Editing a Nanobody Against the Ribosomal Silencing Factor RsfS

The target is the ribosomal silencing factor RsfS from Eubacteriales, a small bacterial protein that binds the large ribosomal subunit and holds back translation. The chain used here may be only one domain of it.

Target sequence: MNEKELSKKITGALIDKKGVDIVEIHVGSLTTLADYFILATGTSDRHMQTLADSVEEKMDEVGIAPRNNEERKNTSWILLDYGDVVVNIFDEDSRKLYNLERLWADGDIVRIEELIKEHDN

The site is a mixed surface built from helices, strands and loops. The strands supply F37, W77, L79, D81 and V86. The helices supply D93, L97, Y98, L100, R102, L103 and W104, and the loops add L30, T31, T32, L33, N68, N69, E70, N74, N99 and D106. Much of this surface is greasy or aromatic, but it is edged with hydroxyls, amides and a few charges, so a binder has to satisfy both kinds of chemistry.

The binder is a nanobody, a single antibody domain that reads its target mainly through three loops, CDR1, CDR2 and CDR3. Its residues are numbered sequentially along the chain, not by an antibody scheme.

Starting nanobody: QVQLQESGGGLVQAGGSLRLSCAASGYTGSFAITGWYRQAPGKEREFVAAILDSGKTGYADSVKGRFTISRDNAKNTVYLQMNSLKPEDTAVYYCAAIDWRGSPNIYWGQGTQVTVSS

Backbone model:
């Protein structure tokens, strides 16, 4: 499964659980960390956990576990490292504070509304 | 234990320049992002500038064209060159380093005061 297919499955899992402000950024030319960063905002600690669990469940269906295996101790920023795709789930305050989108502004940024139109459901 | 130490703050007249430094110690990996944030009295801490492991930089709109972030990997030090300073730049400036390989960790310095008089 290539990184674009991984990104699609992951963004679908975030959409399914009502992730807020879901953004996919192609960062392969900007950092050595990944090819895609996916950002999402959760509205509460529990919503953030639900988003993360949804992503893990969907990826587990295809036998892919995140590379990071530590417990989720940071309730303002959850990271799931799938190698070529890294998922970042923030609360609203952390999303604004870290402002990671400005660091990746030169990458190809796709917002969730564009992804929904492409999926036609 | 990761420690970040800022230096270079002080009092300067509007239009002047300062160069902030952030030296990192006690870290055995590489930071994905190193940057500067600031907090003015009565305001929330805000993003100023950051540099990625690739060397790519990003800036807040309020400082673009006036501030330049750079890194010296041999010294494990990040710099913020601040030119054309304004009274609105008055704040405590914090160095931050972000390691997100694995579980995300954010390390903060203790801050250095920058005061710009009119």

Structures and outcomes alike are computed: a model's view of each interface, not a laboratory assay, decides how a variant is judged. Whether any of these proteins really binds is unknown. Each variant is compared with the incumbent, the best design so far, and replaces it only if it is predicted to be better. The starting nanobody is the first incumbent. The model does not place it on the target with confidence, so its contacts cannot be read.

The first variant carries two edits, S54V in CDR2 and I98L in CDR3. The first replaces a small hydroxyl side chain with a greasy one, and the second exchanges two greasy side chains of similar size. What S54 and I98 touch in the incumbent is not known. The variant's grip on the target is predicted to be no tighter or looser than before, so the starting nanobody stays the incumbent. The new complex is not placed reliably either, and no contact explains the result.

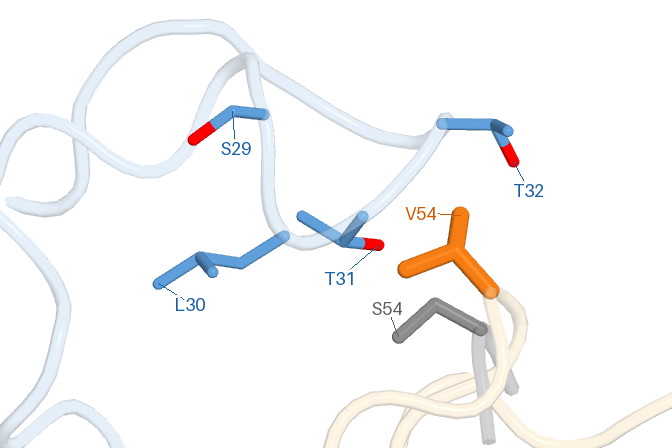
Close-up of S54V, with the old side chain in gray, the new one in orange and the target's S29, L30, T31 and T32 in blue. These views use one predicted model apiece and draw its polar contacts as dashes; the discussion ignores those that don't recur across predictions.

The next variant has a single edit in CDR2, L52V, which trims a greasy side chain by one carbon. The contacts of L52 are again unreadable in the incumbent. The prediction marks L52V as probably a neutral change, and the incumbent stays. V52 has no dependable contacts to report, so the cause is open.

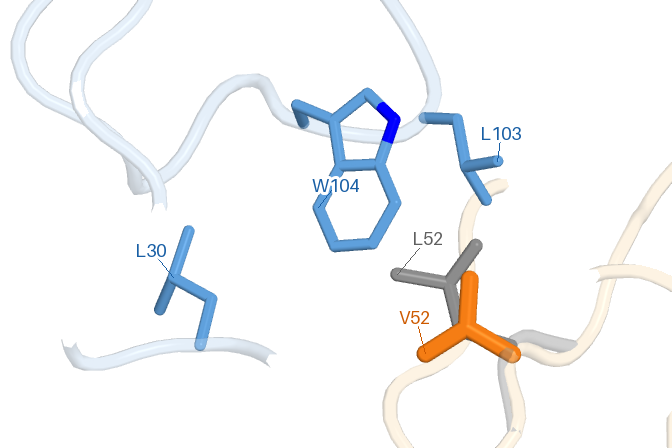
Close-up of L52V, with the target's L30, L103 and W104.

D53Y follows, one position along in CDR2. It swaps a short, negatively charged side chain for a large aromatic one. The model gives no reliable partner for D53 beforehand. The D53Y variant's affinity probably sinks below that of the incumbent, which is kept. Y53 has no trustworthy contacts, but the edit removes a charge and adds much bulk, and either could plausibly be the cause.

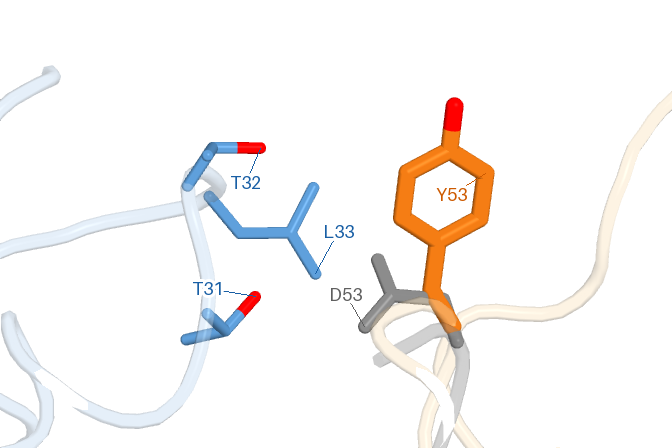
Close-up of D53Y, with the target's T31, T32 and L33.

The same position is then edited differently, with D53->A. Alanine also lacks the acid's charge, but it is small. The incumbent is unchanged, so the partners of D53 are still unknown. In silico, the D53A variant's affinity declines relative to the incumbent, which remains in place. A53 cannot be placed with confidence. Since a large and a small replacement are both predicted to do harm, bulk alone is an unlikely explanation, and the loss of the acid is the likelier one.

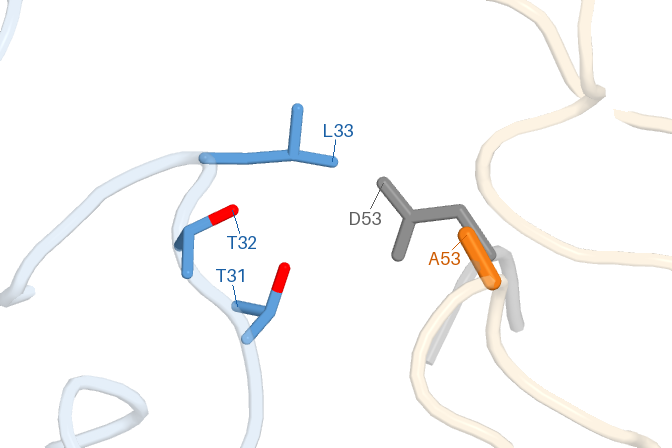
Close-up of D53A, with the target's T31, T32 and L33.

A50I, at the start of CDR2, enlarges a small greasy residue into a branched one. A50 has no readable contact in the incumbent. Against the target, the A50I form is predicted to perform on a par with the incumbent, which is retained. The contacts of I50 are equally uncertain and give no reason.

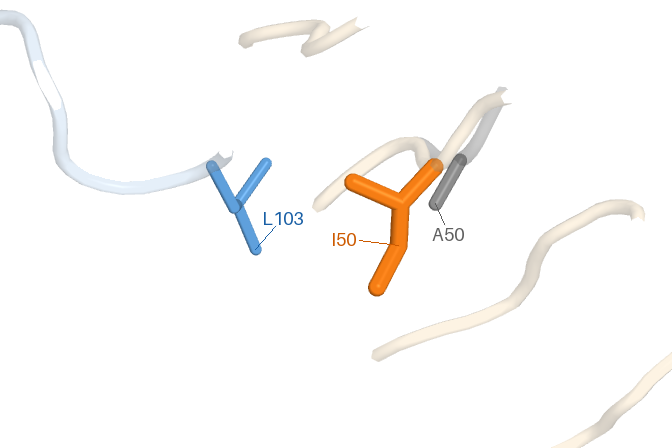
Close-up of A50I, with the target's L103.

Another variant pairs L52T in CDR2 with W100F in CDR3. The first edit puts a hydroxyl where a greasy side chain was; the second keeps an aromatic ring but makes it smaller. Neither original residue has a dependable partner. The variant's grip is predicted to be no tighter or looser than before, and the incumbent stays. T52 and F100 have no reliable contacts, and with two edits together, a gain from one could hide a loss from the other.

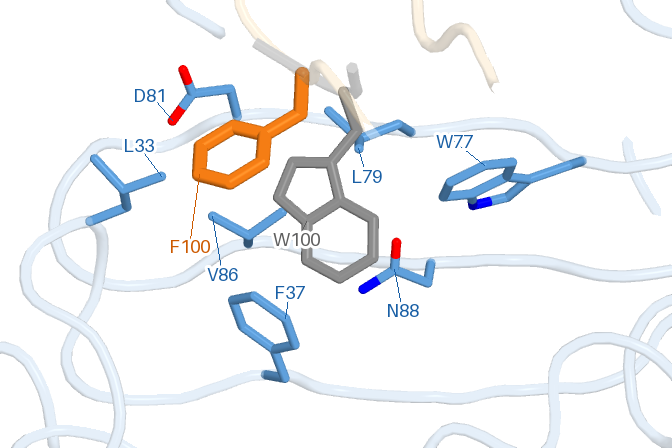
Close-up of W100F, with the target's L33, F37, W77, L79, D81, V86 and N88.

D53F comes next, joined by I106K in CDR3. Phenylalanine takes the place of the acid, while lysine brings a positive charge to a greasy position. The old contacts of both residues are unresolved. The pair is probably a worse binder by prediction, and it is not carried forward. No confident contacts appear for F53 or K106. Losing the acid at 53 fits the two earlier edits there, but the effect of K106 cannot be separated from it.

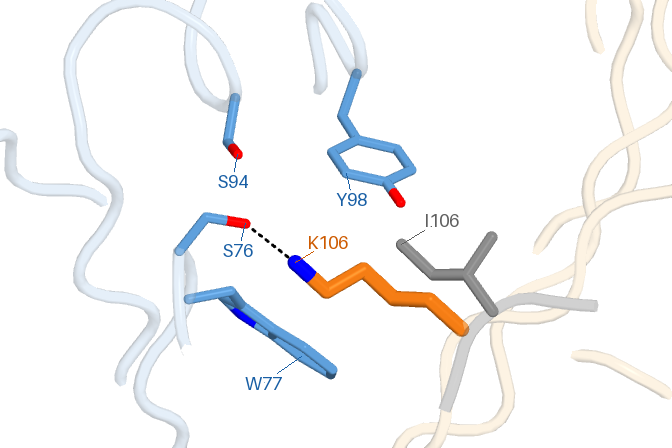
Close-up of I106K, with the target's S76, W77, S94 and Y98.

Y59V, near the end of CDR2, replaces an aromatic side chain that carries a hydroxyl with a smaller, purely greasy one. Y59 has no readable partner in the incumbent. The variant's affinity probably stays level with that of the incumbent, which is kept. V59 lies at the very edge of contact with the target's R102, too faint a link to explain anything.

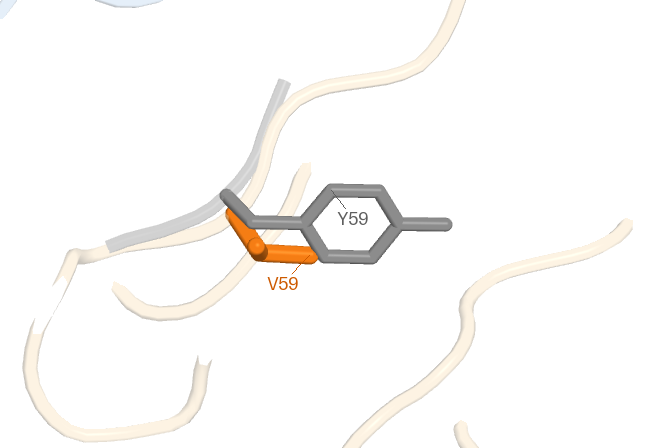
Close-up of Y59V, with no target residue near enough to be drawn.

K56H, also in CDR2, exchanges a long, positively charged side chain for a shorter aromatic one that is still polar. What K56 does at the interface is not known. In silico, the K56H variant's affinity improves over the incumbent, and K56H becomes the new incumbent. H56 now rests against the target's L30 and D106. A ring that is both flat and polar plausibly suits a greasy neighbor beside an acidic one.

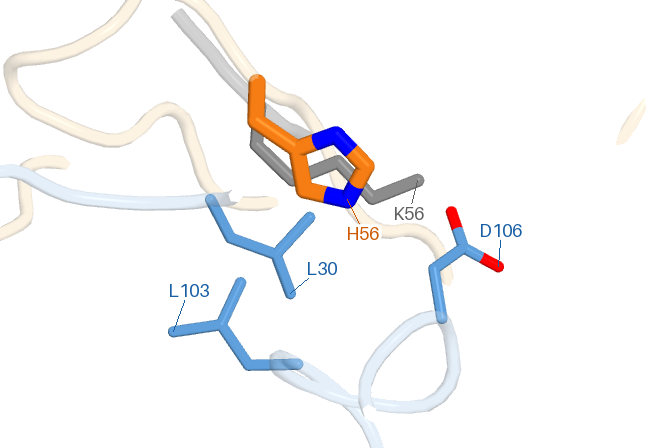
Close-up of K56H, with the target's L30, L103 and D106.

With H56 in place, contacts in the incumbent can be read. The next variant joins A32P in CDR1 to S54Y in CDR2. A32 sits against the target's L33, and the side chain of S54 hydrogen-bonds to the backbone of L30. Against the target, the double variant is predicted to perform on a par with the incumbent, which stays. P32 has no steady contact, while Y54 lies against T31 and T32. Elsewhere, the backbone of the binder's P104 gains a hydrogen bond to the target's N74. Gains and losses seem to offset each other.

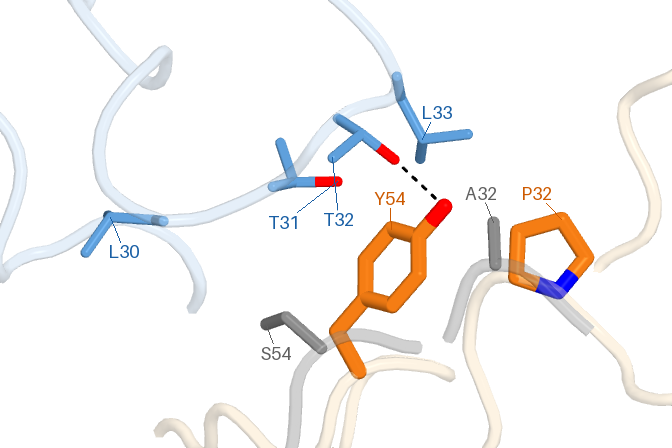
Close-up of S54Y and A32P, with the target's L30, T31, T32 and L33.

D53N in CDR2 is then combined with P104N in CDR3. D53 makes only slight contact with the target's T31, T32 and L33, and P104 lies against W77 and L79. The variant's grip is predicted to be looser than before, so the incumbent is kept. Neither N53 nor N104 has a dependable position. At 53 the charge is gone, and at 104 a polar amide stands in for a greasy side chain beside greasy neighbors. Both are plausible causes, and this variant cannot divide the blame.

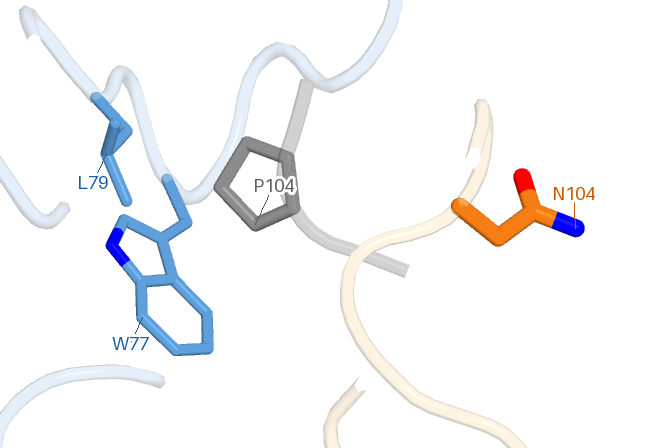
Close-up of P104N, laid onto the earlier design's pose, with the target's W77 and L79.

L52V, already met on the starting nanobody, is now made on the design that carries H56. Here L52 sits against the target's L30, L103 and W104. The edit is probably a much better binder by prediction, a large step, and this variant becomes the incumbent. V52 keeps L103 and W104 and exchanges L30 for L33. H56 now also reaches W104, and I98 reaches Y98. S54 trades its bond to the backbone of L30 for one to T31, and A32 loses L33. The smaller side chain may let its neighbors settle better, which would fit an effect that depends on the rest of the loop.

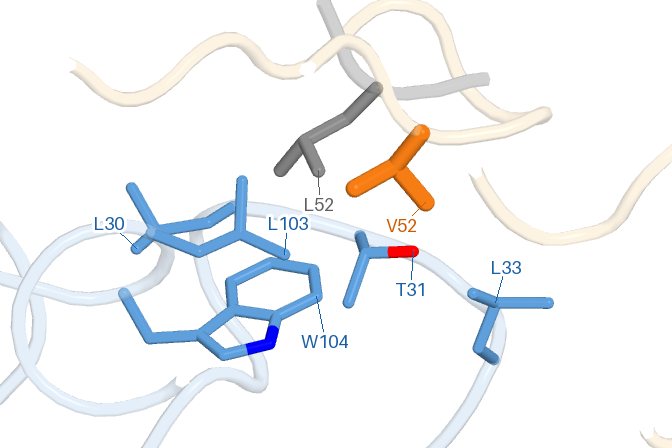
Close-up of L52V on the design with H56, with the target's L30, T31, L33, L103 and W104.

P104A shortens a greasy CDR3 side chain. P104 touches the target's W77 and L79, and its backbone hydrogen-bonds to N74. The P104A variant's affinity probably sinks below that of the incumbent, which stays. A104 still meets W77 and L79 but loses the bond to N74. I98 also loses Y98, and S103 loses its bond to the backbone of K73, although A50, S54 and I106 pick up contacts. The smaller side chain probably covers the greasy patch less well.

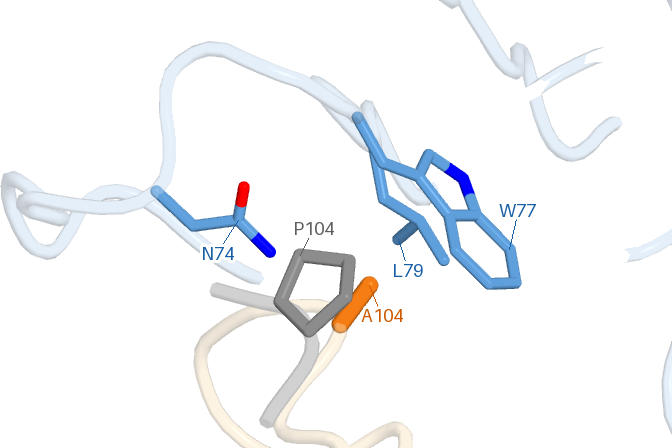
Close-up of P104A, with the target's N74, W77 and L79.

The next variant reverses one accepted edit, with V52L, and adds G58N, also in CDR2. V52 touches the target's L33, L103 and W104, while G58 only grazes R102 and L103. In silico, the double variant's affinity declines sharply relative to the incumbent, which is kept. L52 holds on to W104 alone. N58 does gain a hydrogen bond to the backbone of L103, and D53 gains one to T31, but F47 loses N99. The larger leucine probably fits less well here, though the share owed to G58N is unknown.

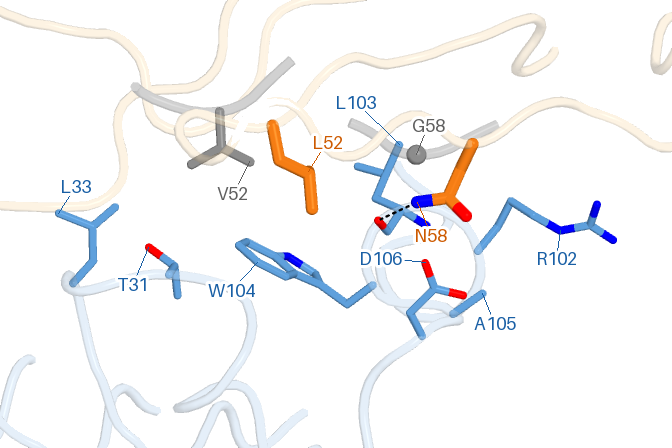
Close-up of V52L and G58N, with the target's T31, L33, R102, L103, W104, A105 and D106.

T57A in CDR2 is paired with I106V in CDR3. T57 is only marginally in contact with the target's L103, and I106 lies against Y98. Against the target, this form is predicted to perform better than the incumbent, and it takes over that place. A57 and V106 keep the same partners as the residues they replace. H56 gains D106, and S54 returns to the backbone of L30, but K64 comes near R102, which has the same charge. These changes do not clearly explain the gain, nor do they show which edit matters.

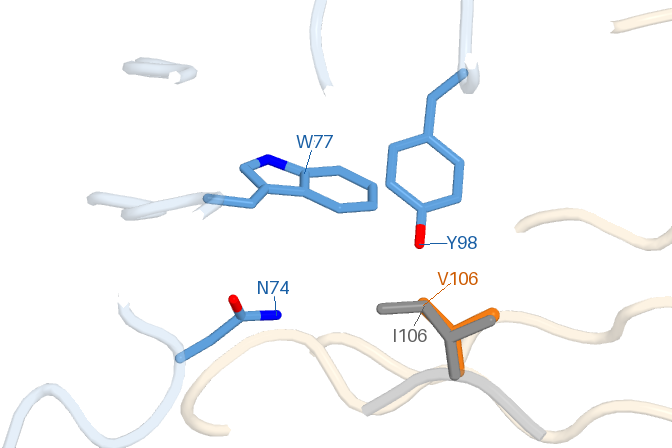
Close-up of I106V, with the target's N74, W77 and Y98.

T34Q in CDR1 is joined to P104L in CDR3. T34 has no steady contact with the target; P104 touches W77 and L79, and its backbone bonds to N74. The variant's grip is predicted to be tighter than before, and it becomes the incumbent. Q34 still makes no steady contact. L104 keeps W77 and L79, and its backbone now bonds to E70. A32 and V52 reach L33, and D53 bonds to the backbone of T32, while W100 loses W77. A fuller greasy side chain at 104 is a plausible reason, though T34Q is not tested alone.

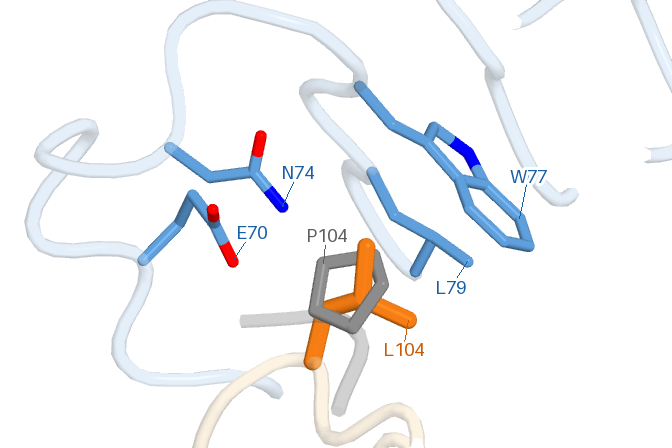
Close-up of P104L, with the target's E70, N74, W77 and L79.

This variant, the overall best, differs from the starting nanobody by T34Q, L52V, K56H, T57A, P104L and I106V. It is predicted to be far better than the start, and the model now places it with confidence.

Final nanobody: QVQLQESGGGLVQAGGSLRLSCAASGYTGSFAIQGWYRQAPGKEREFVAAIVDSGHAGYADSVKGRFTISRDNAKNTVYLQMNSLKPEDTAVYYCAAIDWRGSLNVYWGQGTQVTVSS

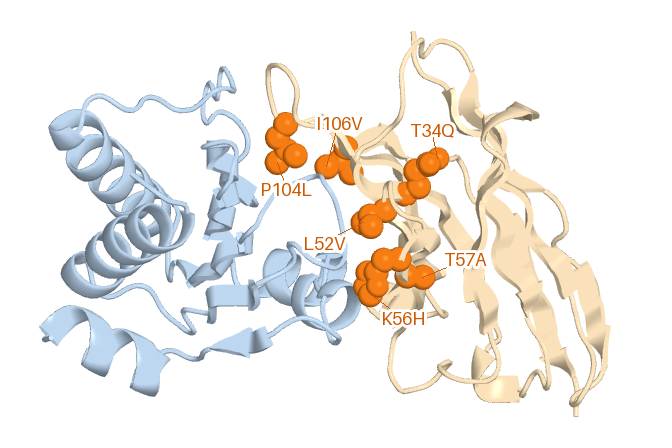
The whole final complex, with the target in pale blue, the binder in pale orange and the side chains that differ from the start as orange spheres.

What this target wants, as far as the predictions go, is a greasy core with polar anchors around it. In CDR3, W100 fills the center against the target's L33, F37, L79 and D81, while I98 and V106 line W77 and Y98. Position 104 favors a greasy side chain with some size: asparagine and alanine both came with losses and leucine with a gain, though only alanine was tried alone. In CDR2, valine is favored over leucine at 52 once H56 is present, facing L33, L103 and W104. Histidine at 56 suits the mixed pocket of L30, W104 and D106.

The acid at 53 deserves protection. Every replacement tried there is predicted to be worse, two of them as single edits, and in the final model D53 bonds to T31 and T32. Around the rim, D61 forms a salt bridge with R102, and S54 bonds to the backbone of L30, although edits at 54 have so far looked neutral. The predictions favor avoiding a lost charge at 53, a polar or shortened side chain at 104, and a return to leucine at 52. Like charges also merit a second look, such as the binder's E44 near the target's D93.